A nanobody against a Sphingomonas DUF6916 family protein

An arginine stands on a loop of the target, with a second arginine next to it. The target is a DUF6916 family protein from Sphingomonas, and the site runs from this positively charged loop across strands bearing both hydrophobic and acidic side chains.

Target sequence: MLTVEDFTPHVGTEFVVRADDFEDRLTLVEAVASRRAPPEGLRHAFSLIFDGIRDDAMITNMIEFDHPVMGAQMMTPSAIGHSPTGGFRYEVLFN

Starting nanobody: QVQLVESGGGLVQAGGSLRLSCAASGSFIRVNTVGWYRQAPGKQRELVATISSDGRTVYADSVKGRFTISRDNAKNTVYLQMNSLKPEDTAVYYCRHRDLEGGEFDIYWGQGTQVTVSS

Structure prediction before any mutation:
């Protein structure tokens, strides 16, 4: 079970996402816990923010994110805007 | 403590227009990403449009060219201008805000405003 602490060491690093005809390089720019405390014994909810390079947003439900240290992680990104550098900004929520 | 209030929904004929508003307490809209989502009966809630703090926008493919998200920082309000409305646009529209404070996030939703497009 993943926690925000699994990701915080990797803020600033790149994950590669791949699907059939799509590939992007996503920089993890934020890994933060929810302000709301979880019920006892449950995972603290957290969010990840990624900035991609491509000028077209991926439209997918679940996709593989590859990282040189964390390996492959299946996550569901949602486009929430543009990155400061021109690509798309994505949010991944873990409940 | 953020409160979001949607308004501007209603009944409109196909081809018509509506303008939704999302008014917020504080100045969060200026510094945070705000999004519009919609949920039709029996369907999952879906993203319609977002506007980031620097003014950049994202639209769902189903609404591109017809809907425009904008903000008015003086009124701390985000708008969704909906043109060329279709029956398929019928849904409850929700405003969503994600804030970041003290290194932690929270998500706020408005209570929603109904949009009904008749043929």

Every structure here is modelled, and every outcome comes from comparing predictions rather than from measurement. Residues are numbered sequentially along each chain, not by an antibody scheme. The binder's CDR3 meets the arginine loop and neighbouring strands, while its CDR2 lies near the target's Ile80 and His82. Each variant is compared with the current lead, initially the starting nanobody.

How would L100F/G103I/E104D change the binder's engagement with the target? It is predicted to weaken it greatly. In CDR3, Leu100 rests on the target's Val32, Gly103 grazes Val32 and Ala33, and Glu104 lies against Arg35, hydrogen bonding to it through its own backbone. The variant has no reliable placement. Added bulk or the loss of glycine's flexibility may distort the loop.

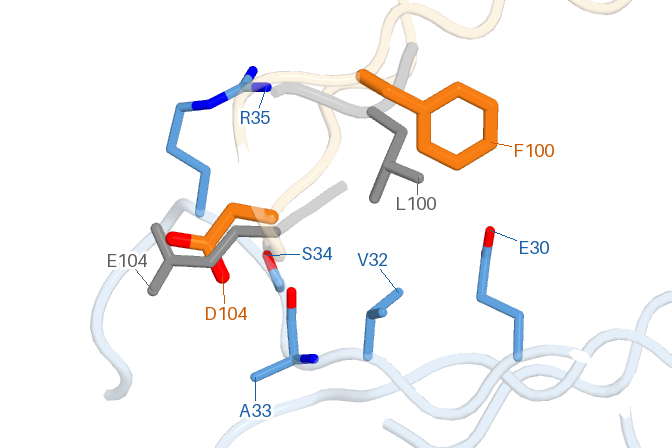
L100F and E104D, overlaid on the lead's pose near target Val32 and Arg35, with old side chains gray, new ones orange and target residues blue. Only one of the repeated predictions is pictured each time, with dashes for its possible hydrogen bonds; the text counts only contacts that most of the models share.

Imagine a binder differing from the current lead only by R98F/E101S/D106S. How would its affinity compare? The prediction is far lower, with no dependable pose. CDR3's Arg98 forms salt bridges with the target's Glu30 and Glu91, hydrogen bonds to Ser47 and touches Ile49. The binder's Asp106 pairs with target Arg35 and Arg36, while Glu101 only brushes Arg35. Neutral replacements cannot keep those charge pairs, a likely reason for the loss.

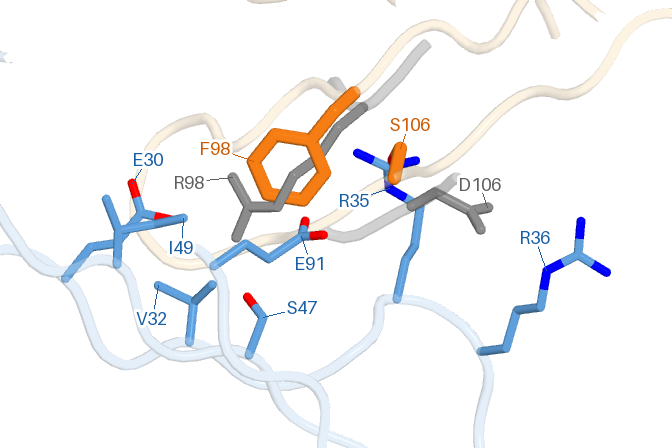
R98F and D106S, overlaid on the lead's pose near target Glu30, Arg35, Arg36 and Glu91.

Can R56F/E104R be regarded as beneficial? No, it is computed to be strongly detrimental. Arg56, in CDR2, leans on the target's His82 and hydrogen bonds to the Ser83 backbone, a bond phenylalanine's ring cannot make. Arginine at binder position 104 would bring positive charge toward target Arg35. Either could explain why the model cannot place this variant with confidence.

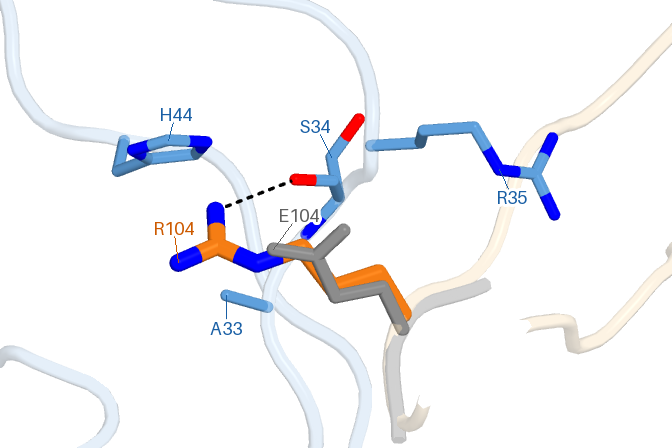
E104R with target Ala33, Ser34, Arg35 and His44.

Does the L100F/D106N variant bind less well than the current lead? Yes, far less well in the prediction, and its position is uncertain. Asparagine keeps the shape of the binder's Asp106 but lacks the charge that pairs with target Arg35 and Arg36. Phenylalanine may also be too large where the binder's Leu100 meets target Val32.

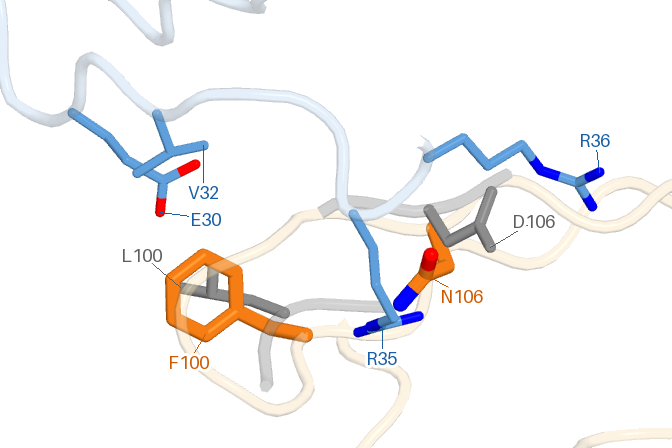
L100F and D106N, overlaid on the lead's pose near target Val32, Arg35 and Arg36.

What would D99L/F105L do to engagement? The model weakens it sharply and finds no convincing pose. CDR3's Phe105 nestles among the target's Val32, Ala33, Ser34, Phe46, Ser47 and Leu93, and its backbone hydrogen bonds to that of Ala33 and Arg35. Leucine probably fills this space less well than a flat ring. The other swap removes the charge that pairs the binder's Asp99 with target Arg35.

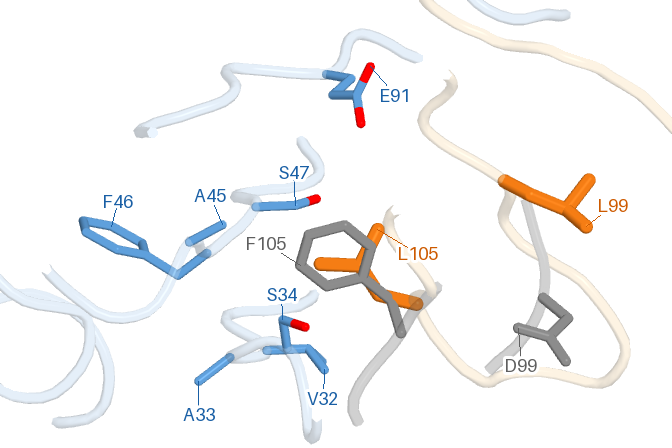
D99L and F105L with target Val32, Ala33, Phe46 and Ser47.

Suppose the current lead carried R56E/L100V/F105L. How would its affinity compare? It is expected to be much lower, with no trustworthy arrangement. Both CDR3 swaps shrink side chains lying on the target's Val32, and the CDR2 swap reverses the charge beside target His82. F105L recurs from the previous variant, which casts suspicion on it without isolating it.

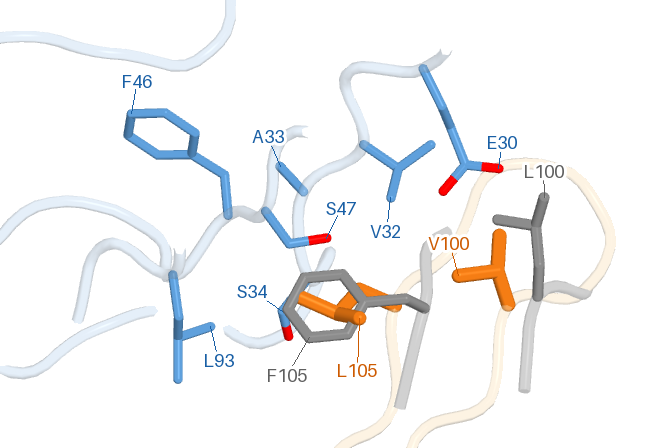
L100V and F105L with target Val32, Phe46, Ser47 and Leu93.

Is V58T/R98G beneficial? No, it is predicted to be highly detrimental. CDR2's Val58 sits against the target's Gly81 and Phe88, where threonine would offer a hydroxyl in place of a methyl. Glycine removes the whole side chain linking binder position 98 to target Glu30, Ser47 and Glu91. That seems the heavier loss, though the variant docks too uncertainly to tell.

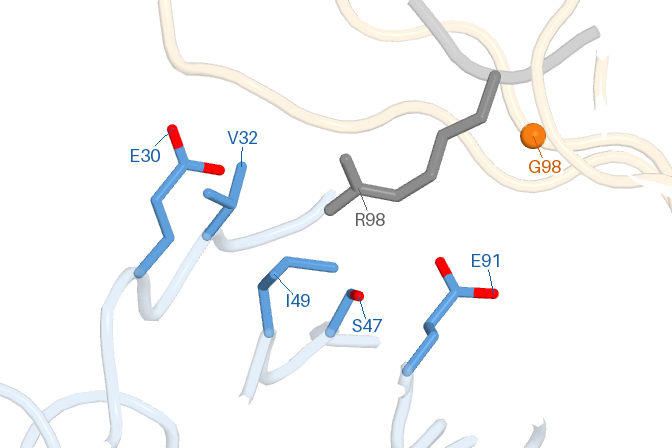
R98G with target Glu30, Ser47, Ile49 and Glu91.

Does L100E/D106E/Y108S bind less well than the current lead? No, it is predicted to bind better, and it becomes the current lead. The binder's Glu106 keeps the salt bridges to target Arg35 and Arg36, though it now lies against only Arg35. Ser108 gives up tyrosine's faint touch on Arg35, and the framework's Gln1 gains a hydrogen bond to Arg36.

There are apparent costs. The binder's Glu100 leaves target Val32 and sits near the like charge of Glu30, while the binder's Arg98 loses Glu30 and Ile49 but settles against Glu91. The longer acid at 106 may suit the arginine loop, but these mixed contacts do not clearly explain the gain.

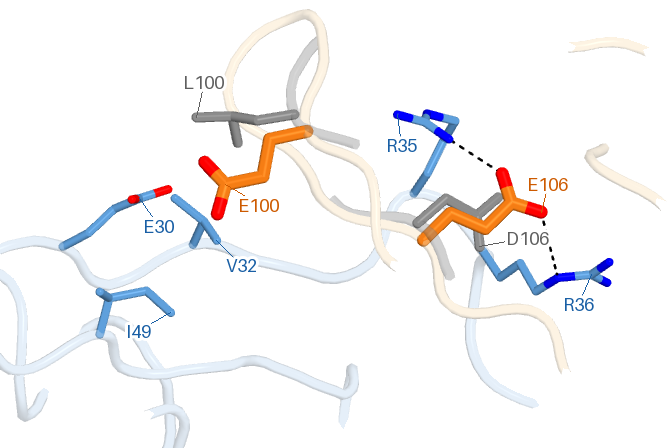
L100E and D106E with target Glu30, Val32, Arg35 and Arg36.

How would R56L/D99E alter engagement? It is computed to become much weaker, and the pose is unresolved. Leucine cannot reproduce the hydrogen bond from the binder's Arg56 to the target's Ser83 backbone. D99E keeps its charge but adds a carbon, which might misalign the salt bridge to target Arg35.

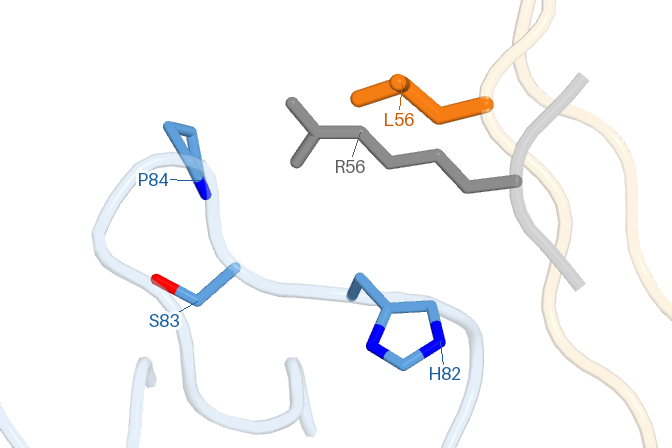
R56L with target His82, Ser83 and Pro84.

Picture the current lead with F105I/I107L. Where would its affinity fall? Far lower, by prediction, with no secure placement. The binder's Phe105 and Ile107 both rest on the target's Leu93. The swaps stay hydrophobic but remove the ring and shift the branching, suggesting that this patch needs a particular shape as well as a nonpolar partner.

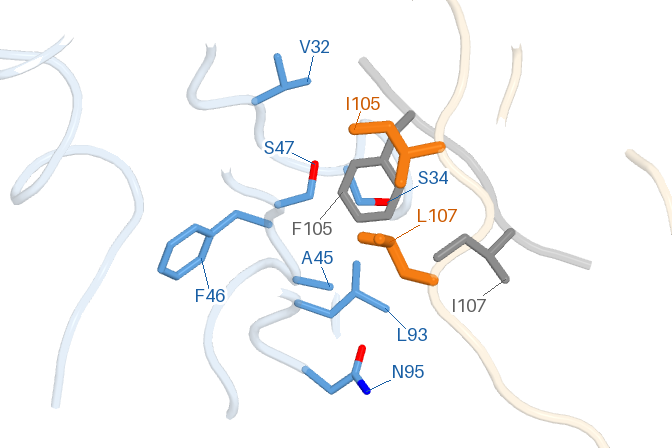
F105I and I107L with target Val32, Phe46, Ser47 and Leu93.

Can R96S/R98I/E101D be counted as helpful? No, the model finds it very harmful and settles on no clear pose. CDR3's Arg96 and Arg98 both form salt bridges with the target's Glu91. Serine and isoleucine would leave that acid without either partner, which probably matters more than shortening the binder's Glu101 at the fringe of target Arg35.

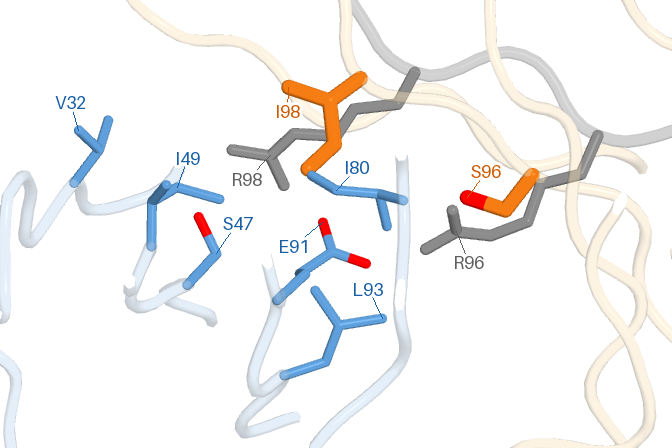
R96S and R98I with target Ser47, Ile49, Glu91 and Leu93.

Is R56E/E104M a poorer binder than the current lead? No, its predicted binding is better, and both swaps are carried forward. The binder's Glu104 lay against target Arg35, and Met104 contacts Ala33 as well, so a flexible nonpolar chain may suit this spot. The binder's Glu106 stops lying against Arg35 but keeps its salt bridges.

In CDR2, Glu56 gives up the bond to target Ser83 and only skims His82. That bond is evidently dispensable here, which points the earlier R56E variant's loss toward its other swaps. Neither swap in this pair can take sole credit.

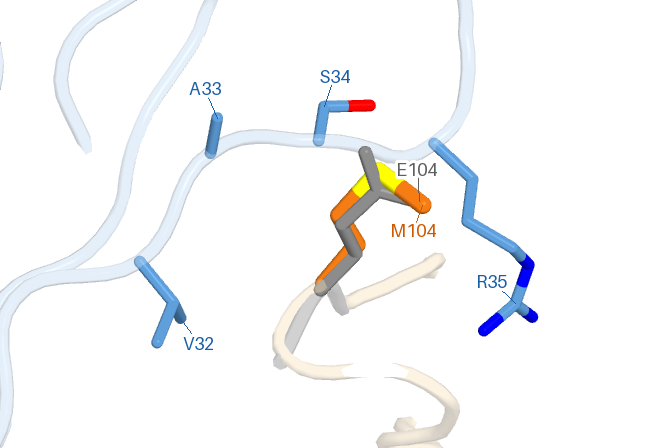
E104M with target Val32, Ala33, Ser34 and Arg35.

How would T57R/F105R/E106D affect engagement? It is predicted to weaken severely, leaving no credible pose. CDR2's Thr57 bonds to target His82 through its backbone, which arginine could in principle preserve, and aspartate at binder position 106 has already paired with the target's arginines. The likeliest trouble is F105R, which puts a charge into a largely nonpolar pocket close to target Arg35.

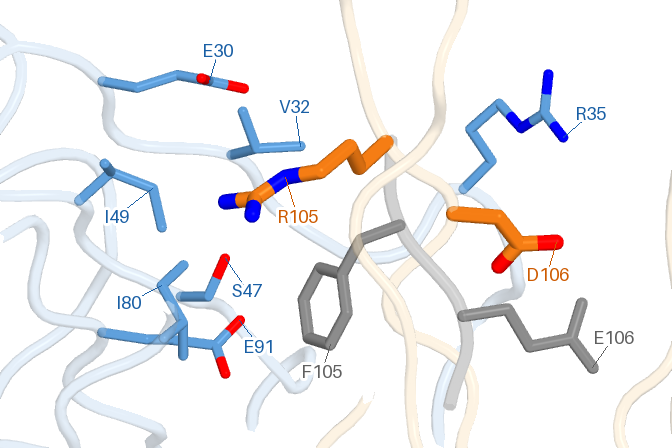
F105R and E106D with target Val32, Arg35, Ser47 and Glu91.

Imagine the current lead changed only by R96K/R98F. How would its affinity compare? It is modelled as far lower, with a doubtful placement. In this lead, Arg98 again reaches the target's Glu30 as well as Ser47 and Glu91, and phenylalanine can replace none of those polar bonds. Lysine keeps the charge at binder position 96 but may grip target Glu91 less well than arginine's broad tip.

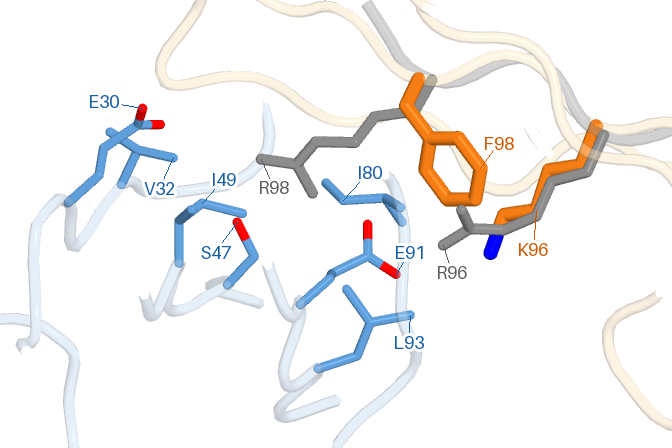
R96K and R98F, overlaid on the lead's pose near target Glu30, Ser47 and Glu91.

Is R30S/E100L/M104L an improvement? No, it is predicted to be a large setback. Binder position 30, in CDR1, has no lasting target contact before or after. Leu100 returns to the target's Val32 and removes the like charge near Glu30. The binder's Leu104 touches target Ala33, Ser34 and Arg35, with a backbone hydrogen bond to the last. The binder's Arg98 also regains contact with Ile49, and its Glu106 lies against Arg35 again. These contacts look favourable and do not explain the result.

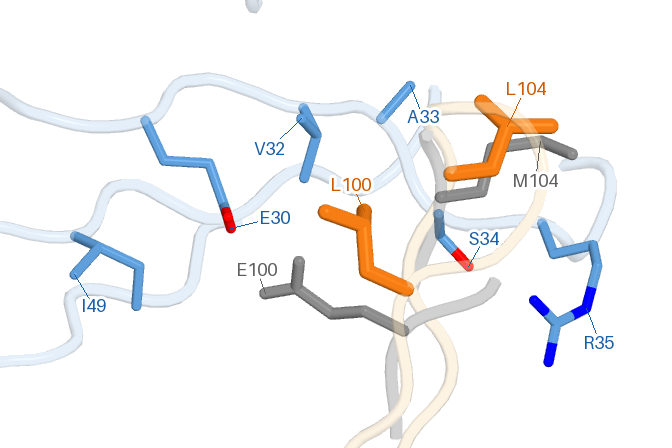
E100L and M104L with target Glu30, Val32, Ala33 and Arg35.

Does T33I/E106W bind less well than the current lead? Yes, much less well according to the model, which cannot position it reliably. CDR1's Thr33 only just reaches the target's Ile80. At binder position 106, tryptophan could stack against an arginine but cannot form glutamate's salt bridges with target Arg35 and Arg36, plausibly the greater cost.

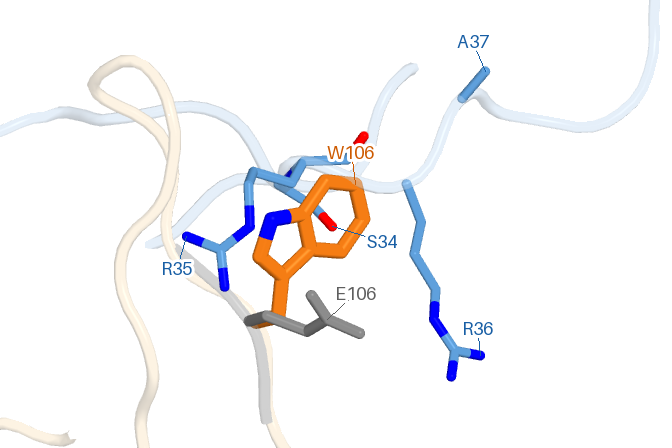
E106W, overlaid on the lead's pose near target Arg35 and Arg36.

What would R98W/I107L do to engagement? A steep weakening is predicted, with no firm pose. Tryptophan brings a bulky neutral ring where the binder's Arg98 spans the target's Glu30 and Glu91, and leucine reshapes the contact with target Leu93. Each replacement of Arg98 has removed its charge and accompanied a large loss, although always alongside other swaps.

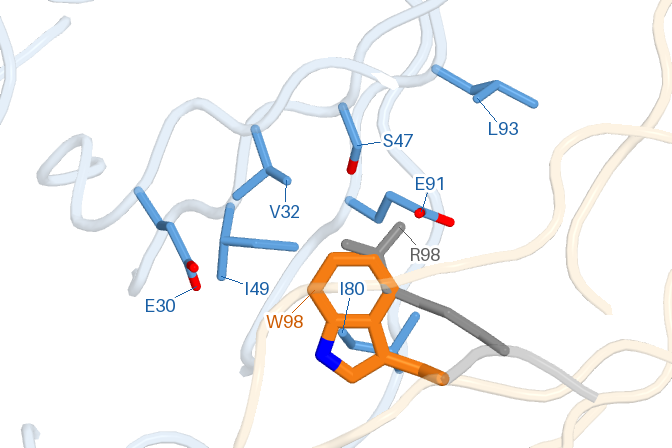
R98W with target Glu30, Ser47, Ile49 and Glu91.

Suppose the current lead differed by V58L/R96Q/F105Y. How would its affinity compare? The expectation is far lower, and the complex is poorly defined. Leucine adds bulk where the binder's Val58 meets target Gly81, His82 and Phe88, and glutamine cannot keep Arg96's salt bridge to target Glu91. Tyrosine preserves the ring at binder position 105, but its hydroxyl may not fit the pocket. Any of these could contribute.

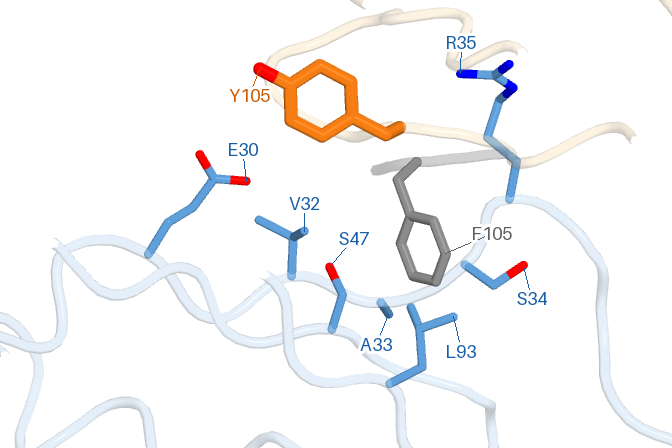
F105Y, overlaid on the lead's pose near target Val32, Ser47 and Leu93.

The best design overall carries R56E/L100E/E104M/D106E/Y108S. It is predicted to bind far better than the starting nanobody, with a confidently modelled interface.

Final nanobody: QVQLVESGGGLVQAGGSLRLSCAASGSFIRVNTVGWYRQAPGKQRELVATISSDGETVYADSVKGRFTISRDNAKNTVYLQMNSLKPEDTAVYYCRHRDEEGGMFEISWGQGTQVTVSS

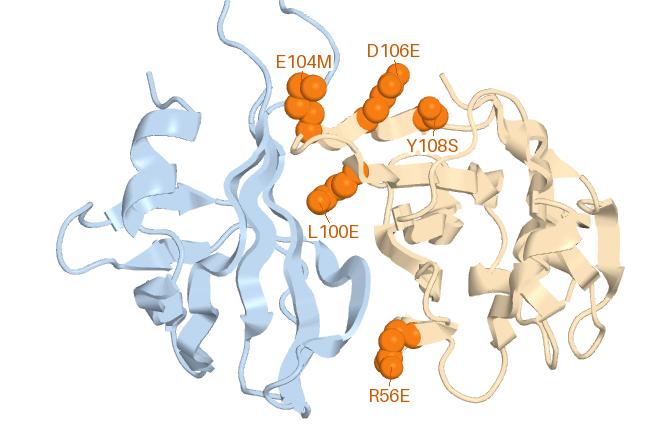
The final complex, with the target pale blue, the binder pale orange and the side chains that differ from the start as orange spheres.

What does this target want from a binder? The predictions favor a CDR3 that matches its charged regions and fills the pocket between them. Arginines at binder positions 96 and 98 meet the target's Glu91, with Arg98 also reaching Glu30 and Ser47. Aspartate at 99 and an acid at 106, glutamate in the best design, answer the target's Arg35 and Arg36. The binder's Phe105 occupies the pocket around target Val32, Phe46 and Leu93, flanked by Met104 on target Ala33 and Arg35 and by Ile107 on Leu93. In CDR2, Thr50 rests on target Ile80, Thr57 offers a backbone bond to His82, and compact, nonpolar Val58 meets Phe88.

The predictions argue against neutralizing those salt bridges or replacing Phe105, even with another hydrophobic residue, though these lessons all come from combined swaps. They leave room for change at binder positions 56, 100, 104 and 108, and they caution against adding nonpolar contact for its own sake: the best design has glutamate at 100, where leucine looks the more natural fit.